# Mutating a minibinder against a Flavobacteriales cell division protein

The target, a cell division protein from Flavobacteriales or possibly one domain of it: MPKIEIITTINASLQRVFDLSRDIDLHQISMTKSKELAVGGRTSGLIEKGETVQWEGKHFGCYLTHTSLITEMNPPYYFVDEMTEGYFKYYRHDHYFTFKNEQCEMMDLINYEAPFGFLGKLFDAVLLNTHLTHLITQRNKVIKRKAENNEL

The starting binder, 66 residues long: QKESPKTEFIKIMKKAAKAYLKELKESKKHADDDEKGDLKDLIKDVEEFIDILDKALEEEEEKESQ

A model of the two together, with the target as the first chain:
């Protein structure tokens, strides 16, 4: 079972939602509270399989970095990013896109573990899971808004 | 002056827990009676977690000074 599972229904094509979900520029513009910046690897455009992006974001009053590698991609159906540098013991985010009932259904499955054994497990139970769930929910609201409101 | 990765992460967790505690205490001031009980329990849990982090940090800093 993934630690986080979020399903978002978006009135847009599979291809459009898929591309917005891997759009580095959109992510930076949309994450105003955490001030996410692409500071290494690929820093703009649509990230591809085998590429990395290093994110710097403000979390809990700290600027933290997290480097993601796109390990799998099958357009427009799914892609996977996995952490290569960061604070987790591991972090994997599976992105699935299906067309159902004339809409795109975007499913985010996230599996991760905080480091340092019991301390990390307790941190996760107390606040980390809730914080990450909120971040992905906010990301998905931006993707939905952009996908549904942007004219061709 | 380089600290261990574990010490660094404990400090991050402590900072996060303190920020969360502040949010919970503020929410409690505006909560109705039903919500106040749940928030009181959560505040207690976060305070206990901070105490655990404080002890872990002291232990790690003691190891690093040897």
């Amino acid at each position: 079972m993934p630690k986080i599972e979020i399903i978002t229904t978006i009135n847009a094509s599979l291809q459009r939602v898929f591309d917005l979900s891997r759009d580095i520029d959109l992510h930076q513009i949309s994450m105003t509270k955490s001030k996410e910046l692409a500071v290494g690897g690929r820093t703009s455009g649509l990230i591809e399989k085998g590429e990395t992006v290093q994110w710097e974001g403000k979390h809990f009053g700290c600027y933290l970095t997290h480097t993601s590698l796109i390990t799998e991609m099958n357009p427009p159906y799914y892609f996977v990013d996995e952490m290569t540098e960061g604070y987790f013991k591991y972090y994997r985010h599976d992105h699935y896109f299906t067309f159902k009932n004339e809409q795109c259904e975007m499913m985010d499955l996230i599996n991760y573990e905080a480091p340092f054994g019991f301390l990390g497990k307790l941190f996760d139970a107390v606040l980390l899971n809730t914080h990450l769930t909120h971040l992905i929910t906010q990301r998905n609201k931006v993707i939905k808004r952009k996908a549904e409101n942007n004219e061709l | 002056q380089k600290e261990s990765p574990k010490t660094e992460f404990i400090k991050i967790m402590k900072k996060a827990a303190k920020a969360y505690l502040k949010e919970l205490k503020e929410s409690k001031k505006h909560a109705d009676d039903d919500e106040k009980g749940d928030l009181k329990d959560l505040i207690k849990d976060v305070e206990e977690f901070i105490d655990i982090l404080d002890k872990a940090l002291e232990e790690e800093e003691e190891k690093e000074s040897q």

The target's site is largely hydrophobic. Leu119, Leu122, Phe123, Val126 and Leu127 are helical, Cys62 and Leu64 lie on a strand, and loops supply Phe60, Gly61, Tyr87, Ala114, Pro115 and Phe116. The binder meets it with two helices.

The structures here are models, so every effect on binding is a prediction too. All mutations are in the binder, and each mutant is made from and compared with the template, the best design so far.

## Isoleucine 10 to threonine, alanine 16 to arginine

Q: What happens when the first helix becomes more polar?

A: Predicted affinity decreases sharply, and the complex cannot be modeled reliably. In the template, Ile10 touches the target's Leu119, while Ala16 sits against its Phe60, Phe123 and Leu127. A long, charged arginine probably fits poorly there, though threonine may share the blame.

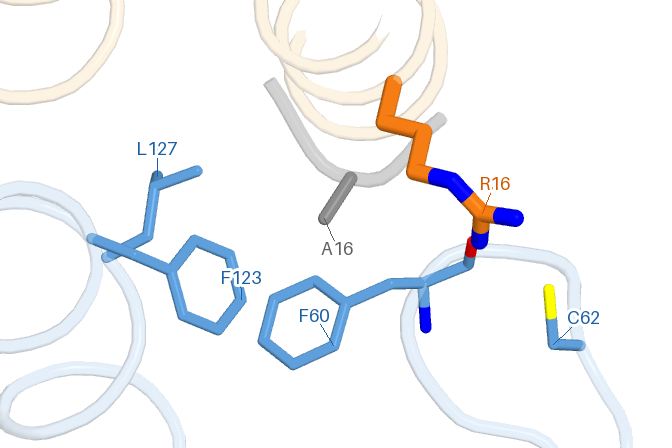
Alanine 16 to arginine near the target's Phe60, Phe123 and Leu127, with the old side chain gray, the new one orange and target residues blue. Dashes in these pictures mark polar contacts in a single prediction; only those that persist from model to model count as bonds in the text.

## Isoleucine 12 to phenylalanine, alanine 19 to phenylalanine

Q: How do two new aromatic rings fare?

A: The mutant outperforms the template in silico and replaces it. Ile12 touched the target's Leu64 and Tyr87; Phe12 reaches Cys62, Leu64 and Phe123. Ala19 had no lasting partner, whereas Phe19 lies against the target's Phe60 and Gly61. The extra hydrophobic coverage plausibly outweighs losing the hydrogen bond from binder Glu8 to target Tyr87.

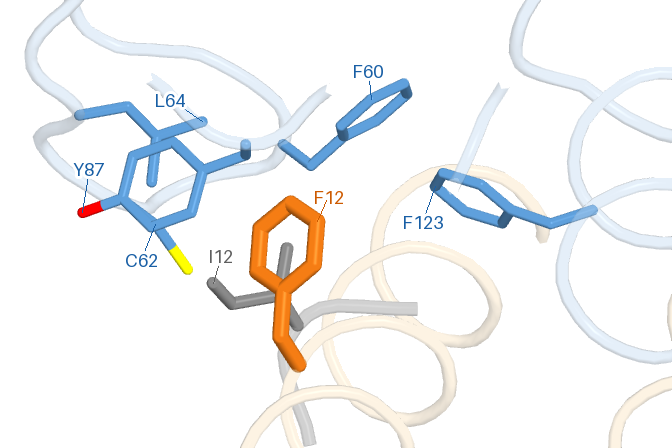
Isoleucine 12 to phenylalanine beside the target's Cys62, Leu64, Tyr87 and Phe123.

## Lysine 2 to proline, tyrosine 20 to arginine

Q: What do a loop proline and a first-helix arginine do?

A: They are expected to enhance affinity, and both carry forward. Position 2 stays off the target, and Arg20 touches the target's Leu127 as tyrosine did. Elsewhere, binder Phe9 regains target Phe123, lost in the previous step, and binder Ala17 picks up Leu127. The mutated residues' own contacts don't explain the gain.

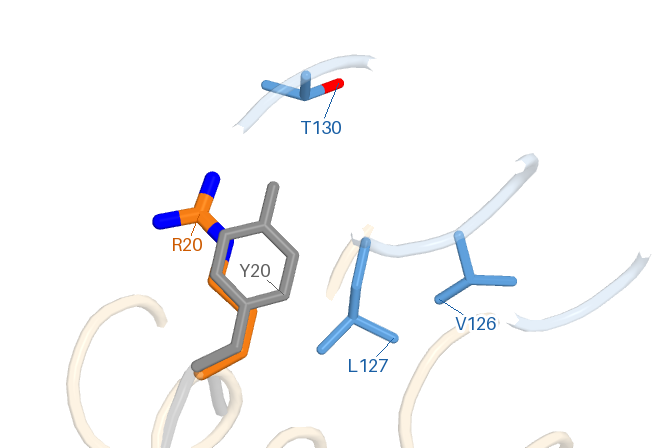
Tyrosine 20 to arginine near the target's Val126, Leu127 and Thr130.

## Phenylalanine 9 to methionine, phenylalanine 19 to glutamine

Q: Can flexible side chains stand in for two rings?

A: This mutant scores below the template. Phe9 lay against the target's Pro115, Phe116 and Phe123; methionine keeps only Phe116 and adds Tyr87. Gln19 holds the target's Phe60 but loses Gly61. Flat rings may cover these loops better.

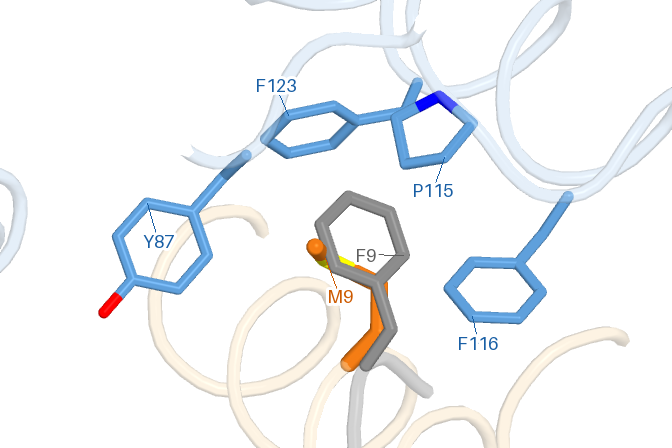
Phenylalanine 9 to methionine among the target's Tyr87, Pro115, Phe116 and Phe123.

## Phenylalanine 19 to threonine, aspartate 45 to tryptophan

Q: What if the first helix loses a ring and the second gains one?

A: Predicted affinity decreases steeply. Thr19 only grazes the target's Phe60 and misses Gly61. Trp45 meets the target's Leu122 and Val126, where aspartate merely brushed Val126, yet the pair still loses. Shrinking position 19 is a plausible cause, although tryptophan could carry its own cost.

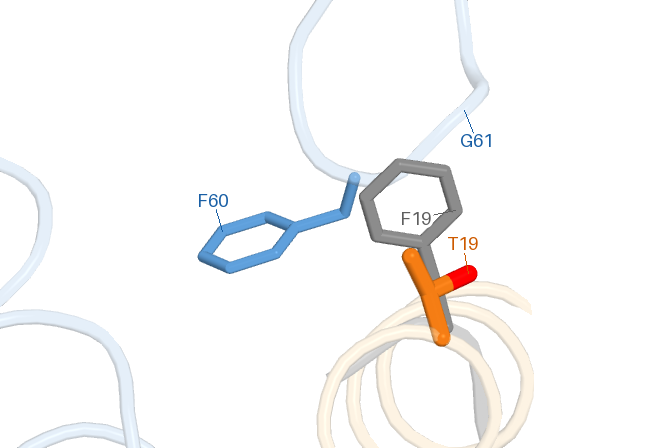
Phenylalanine 19 to threonine beside the target's Phe60 and Gly61.

## Methionine 13 to phenylalanine, alanine 16 to tyrosine

Q: How does the middle of the first helix take extra bulk?

A: The mutant underperforms heavily in silico, with no dependable binding arrangement. In the template, Met13 touches the target's Leu119 and Phe123, and Ala16 its Phe60 and Phe123. Two rings aimed at the same target phenylalanine probably overcrowd the spot.

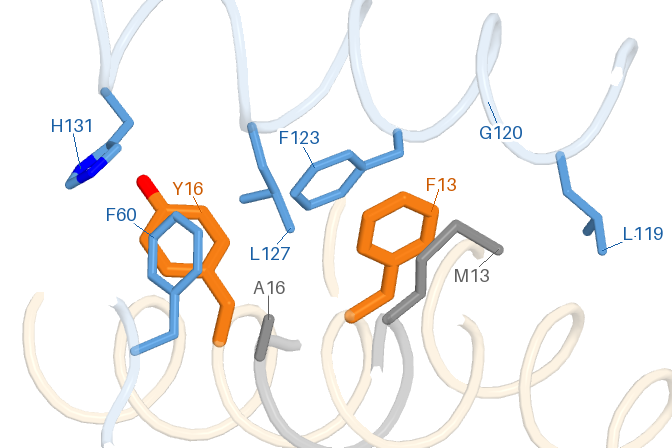
Alanine 16 to tyrosine and methionine 13 to phenylalanine near the target's Phe60, Leu119, Phe123 and Leu127.

## Methionine 13 to isoleucine, leucine 53 to glutamate

Q: What follows from a branched residue in one helix and an acid in the other?

A: The pair is expected to reduce affinity. Ile13 keeps the target's Phe123 but loses Leu119, and Glu53 gives up leucine's faint contact with that same residue. Leaving Leu119 less covered may be the cost.

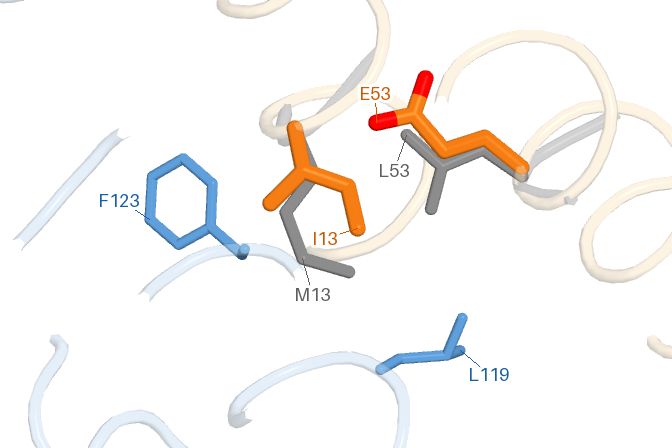
Methionine 13 to isoleucine and leucine 53 to glutamate near the target's Leu119 and Phe123.

## Phenylalanine 9 to leucine, aspartate 45 to glutamate

Q: Do two conservative mutations matter?

A: This mutant scores far below the template. Leu9 keeps the target's Pro115 and Phe116 but loses Phe123, while either acid at position 45 just skims target Val126. The missing ring is the likelier cause, though so small a contact change hardly explains the size of the drop.

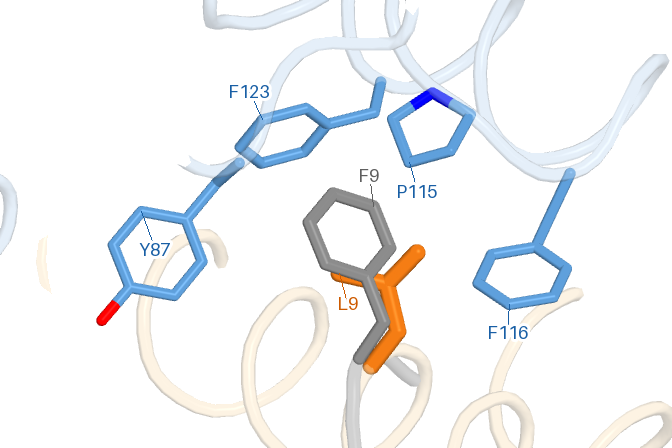
Phenylalanine 9 to leucine among the target's Tyr87, Pro115, Phe116 and Phe123.

## Proline 5 to methionine, alanine 17 to aspartate

Q: How do a longer nonpolar residue and a new acid fare in the first helix?

A: Predicted affinity decreases. Met5 trades proline's light touch on the target's Phe116 for Tyr87. Ala17 rested against the target's Leu127, but Asp17 meets Phe123, likely a poor neighbor for a negative charge. Binder Phe19 also loses target Gly61.

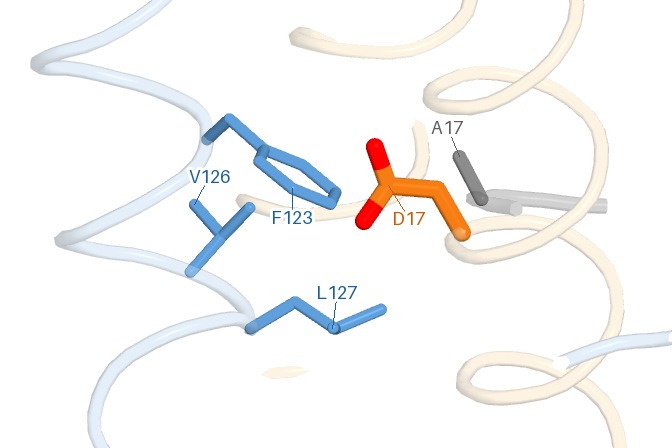
Alanine 17 to aspartate near the target's Phe123, Val126 and Leu127.

## Phenylalanine 12 to tryptophan, alanine 17 to arginine

Q: What happens when both positions grow?

A: A large loss of affinity is predicted, and the binder's placement becomes uncertain. Tryptophan may be too big for Phe12's place among the target's Cys62, Leu64 and Phe123, or arginine too long and polar for Ala17's place beside target Leu127.

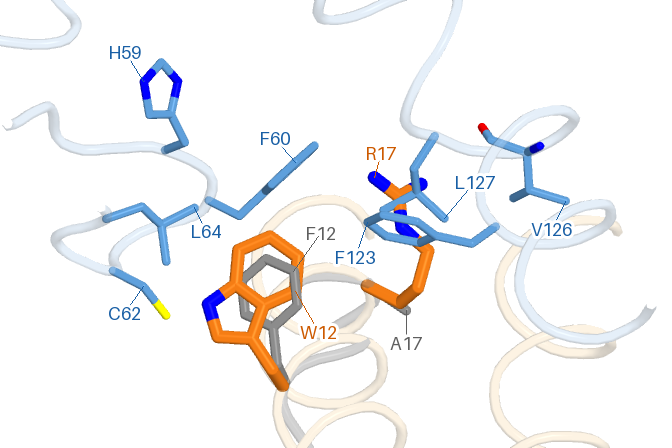
Phenylalanine 12 to tryptophan and alanine 17 to arginine, overlaid on the template's pose near the target's Cys62, Leu64, Phe123 and Leu127.

## Phenylalanine 9 to leucine, isoleucine 52 to phenylalanine

Q: What does leucine 9 do alongside a new second-helix ring?

A: The combination underperforms by a wide margin in silico. Leu9 retains only the target's Phe116. Phe52 extends isoleucine's contact with target Leu122 to Phe118 and Leu119, but binder Phe12 loses target Phe123 and binder Ala56 loses Leu119. The new contacts apparently cannot offset the losses.

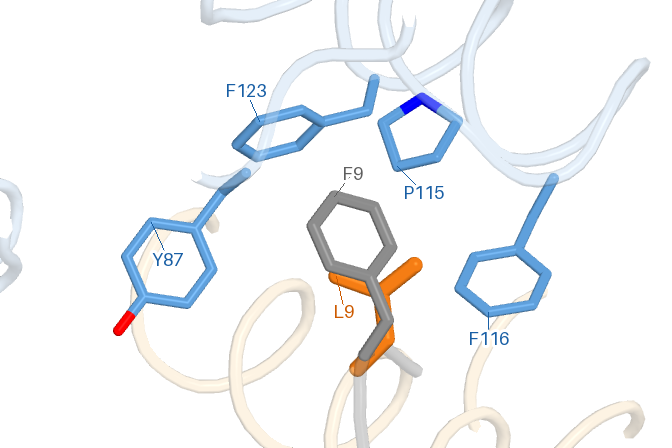
Phenylalanine 9 to leucine, with the target's Tyr87, Pro115, Phe116 and Phe123.

## Lysine 6 to phenylalanine, alanine 16 to arginine

Q: How does arginine 16 behave with an aromatic partner mutation?

A: The mutant scores well below the template and yields no trustworthy complex. Lys6 had leaned on the target's Phe116, and Ala16 on its Phe60 and Phe123. Every enlargement of position 16 has ended this way, suggesting a tight space, although none is tested alone.

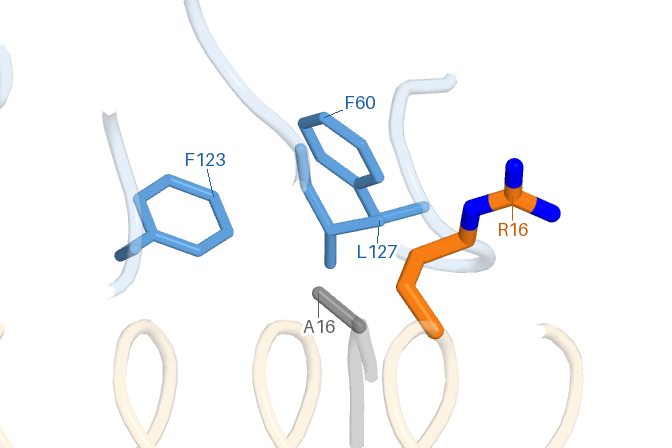
Alanine 16 to arginine beside the target's Phe60, Phe123 and Leu127.

## Alanine 17 to valine, leucine 53 to alanine

Q: What if one nonpolar residue grows and another shrinks?

A: These mutations are expected to reduce affinity. Val17 keeps the target's Leu127 and adds Phe123, but binder Phe9, Phe12 and Ala16 all lose that ring, perhaps because valine nudges the helix. Ala53 brushes target Leu119 much as leucine did.

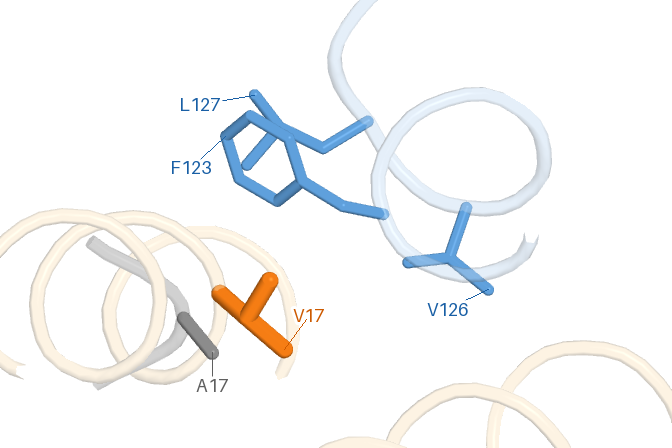
Alanine 17 to valine near the target's Phe123, Val126 and Leu127.

## Phenylalanine 9 to leucine, phenylalanine 49 to isoleucine

Q: Can aliphatic residues replace a ring in each helix?

A: Predicted affinity decreases greatly, and no convincing pose emerges. In the template, Phe9 covers the target's Pro115, Phe116 and Phe123, while Phe49 spans its Leu122, Phe123 and Leu127. Shrinking both probably weakens each helix's hold.

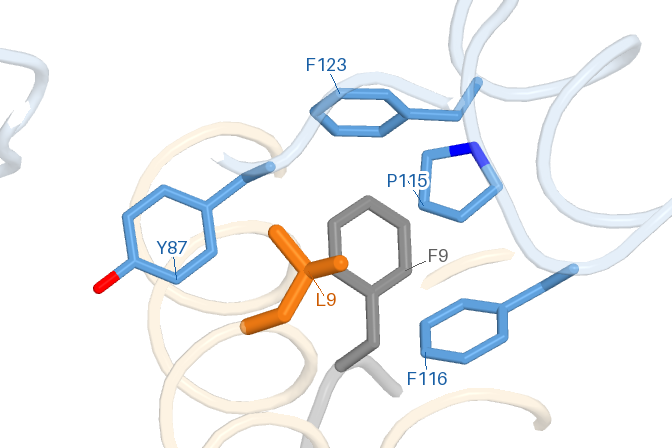
Phenylalanine 9 to leucine near the target's Tyr87, Pro115, Phe116 and Phe123.

## Phenylalanine 9 to tyrosine, lysine 14 to leucine

Q: What comes of adding a hydroxyl and removing a charge?

A: Predicted affinity increases, making this the new template. Tyr9 keeps the target's Pro115 and Phe116 and exchanges Phe123 for Tyr87, also hydrogen bonding to that residue's backbone. Binder Phe12 now reaches Tyr87 too. Position 14 stays off the target, so the ring with its added bond is the likelier contributor.

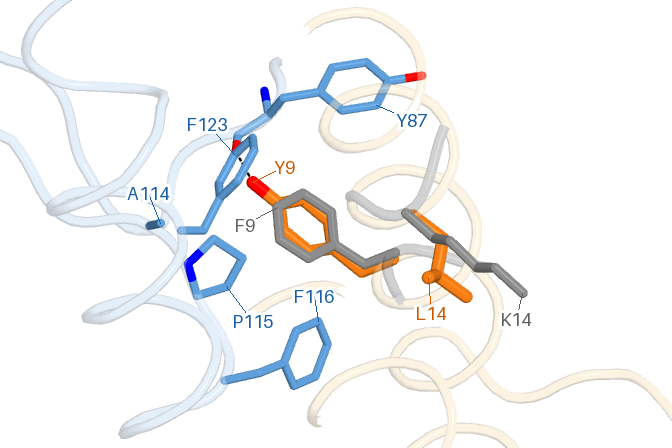
Phenylalanine 9 to tyrosine and lysine 14 to leucine, with the target's Tyr87, Pro115, Phe116 and Phe123.

## Phenylalanine 12 to isoleucine, alanine 17 to isoleucine

Q: How does a pair of isoleucines fare?

A: The mutant falls far below the template in silico. Ile12 keeps the target's Tyr87 but loses Cys62, Leu64 and Phe123. Ile17 adds the target's Phe123 and Val126 to Leu127, while binder Tyr9 loses its backbone hydrogen bond. A gap at 12 and crowding at 17 could both contribute.

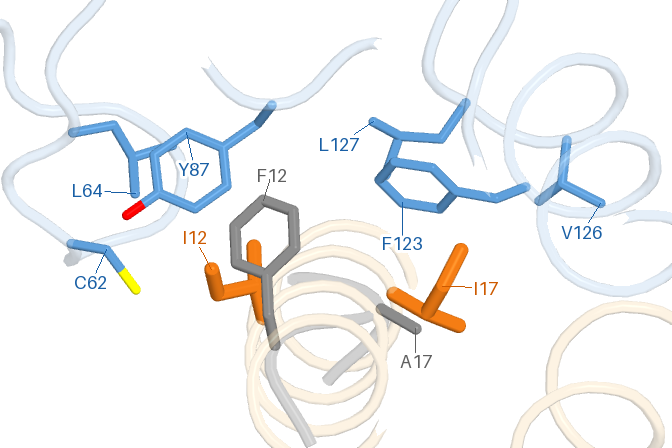
Phenylalanine 12 to isoleucine and alanine 17 to isoleucine near the target's Cys62, Leu64, Tyr87, Phe123 and Leu127.

## Aspartate 34 to arginine, serine 65 to alanine

Q: What do a charge reversal and a lost hydroxyl do in the second helix?

A: Predicted affinity is essentially unchanged, and the template stays. Neither position makes a lasting contact with the target before or after, which fits the result.

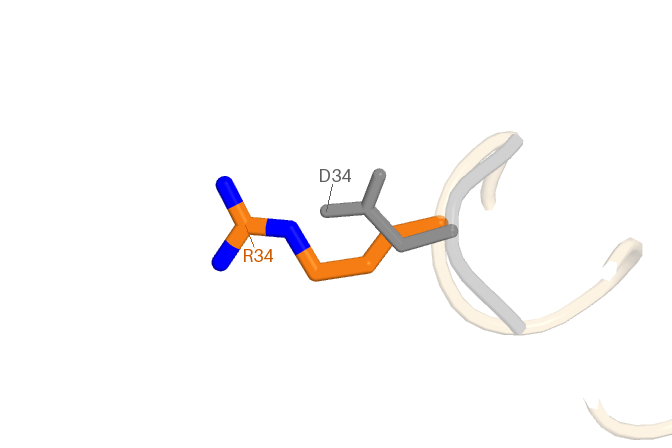
Aspartate 34 to arginine, with no target residue close enough to draw.

## The final design

The best design is the template containing Tyr9: QPESPKTEYIKFMLKAAKFRLKELKESKKHADDDEKGDLKDLIKDVEEFIDILDKALEEEEEKESQ

It carries six mutations, giving Pro2, Tyr9, Phe12, Leu14, Phe19 and Arg20. It far outperforms the starting binder in silico, with a confidently modeled interface.

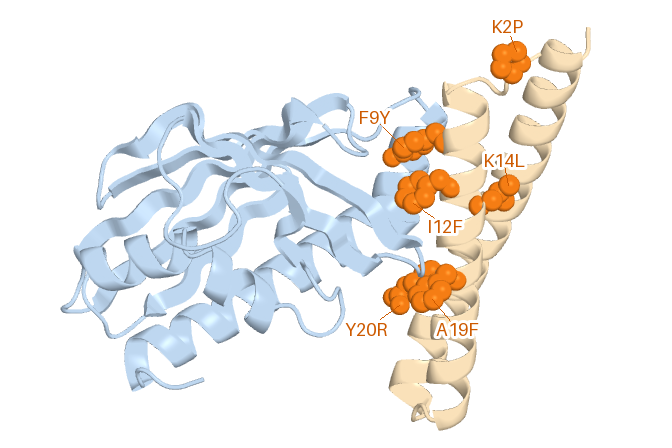
The final complex, with the target pale blue, the binder pale orange and side chains that differ from the start as orange spheres.

## What this target wants

The predictions favor three aromatic rings along the binder's first helix. Tyr9 meets the target's Pro115 and Phe116 and hydrogen bonds to the Tyr87 backbone. Phe12 sits among the target's Cys62, Leu64, Tyr87 and Phe123, and Phe19 covers its Phe60 and Gly61.

Between the rings, the models favor flexible Met13 against the target's Leu119 and Phe123, and small alanines at binder positions 16 and 17. Arg20 is accommodated beside target Leu127. On the second helix, Phe49 spans the target's Leu122, Phe123, Val126 and Leu127, supported by the binder's nonpolar Val46, Ile52 and Ala56.

Because mutations come in pairs, individual roles remain inferences. Still, the predictions argue against removing the rings at binder positions 9, 12, 19 or 49, enlarging 12 to tryptophan, and putting bulk or charge at 16 or 17.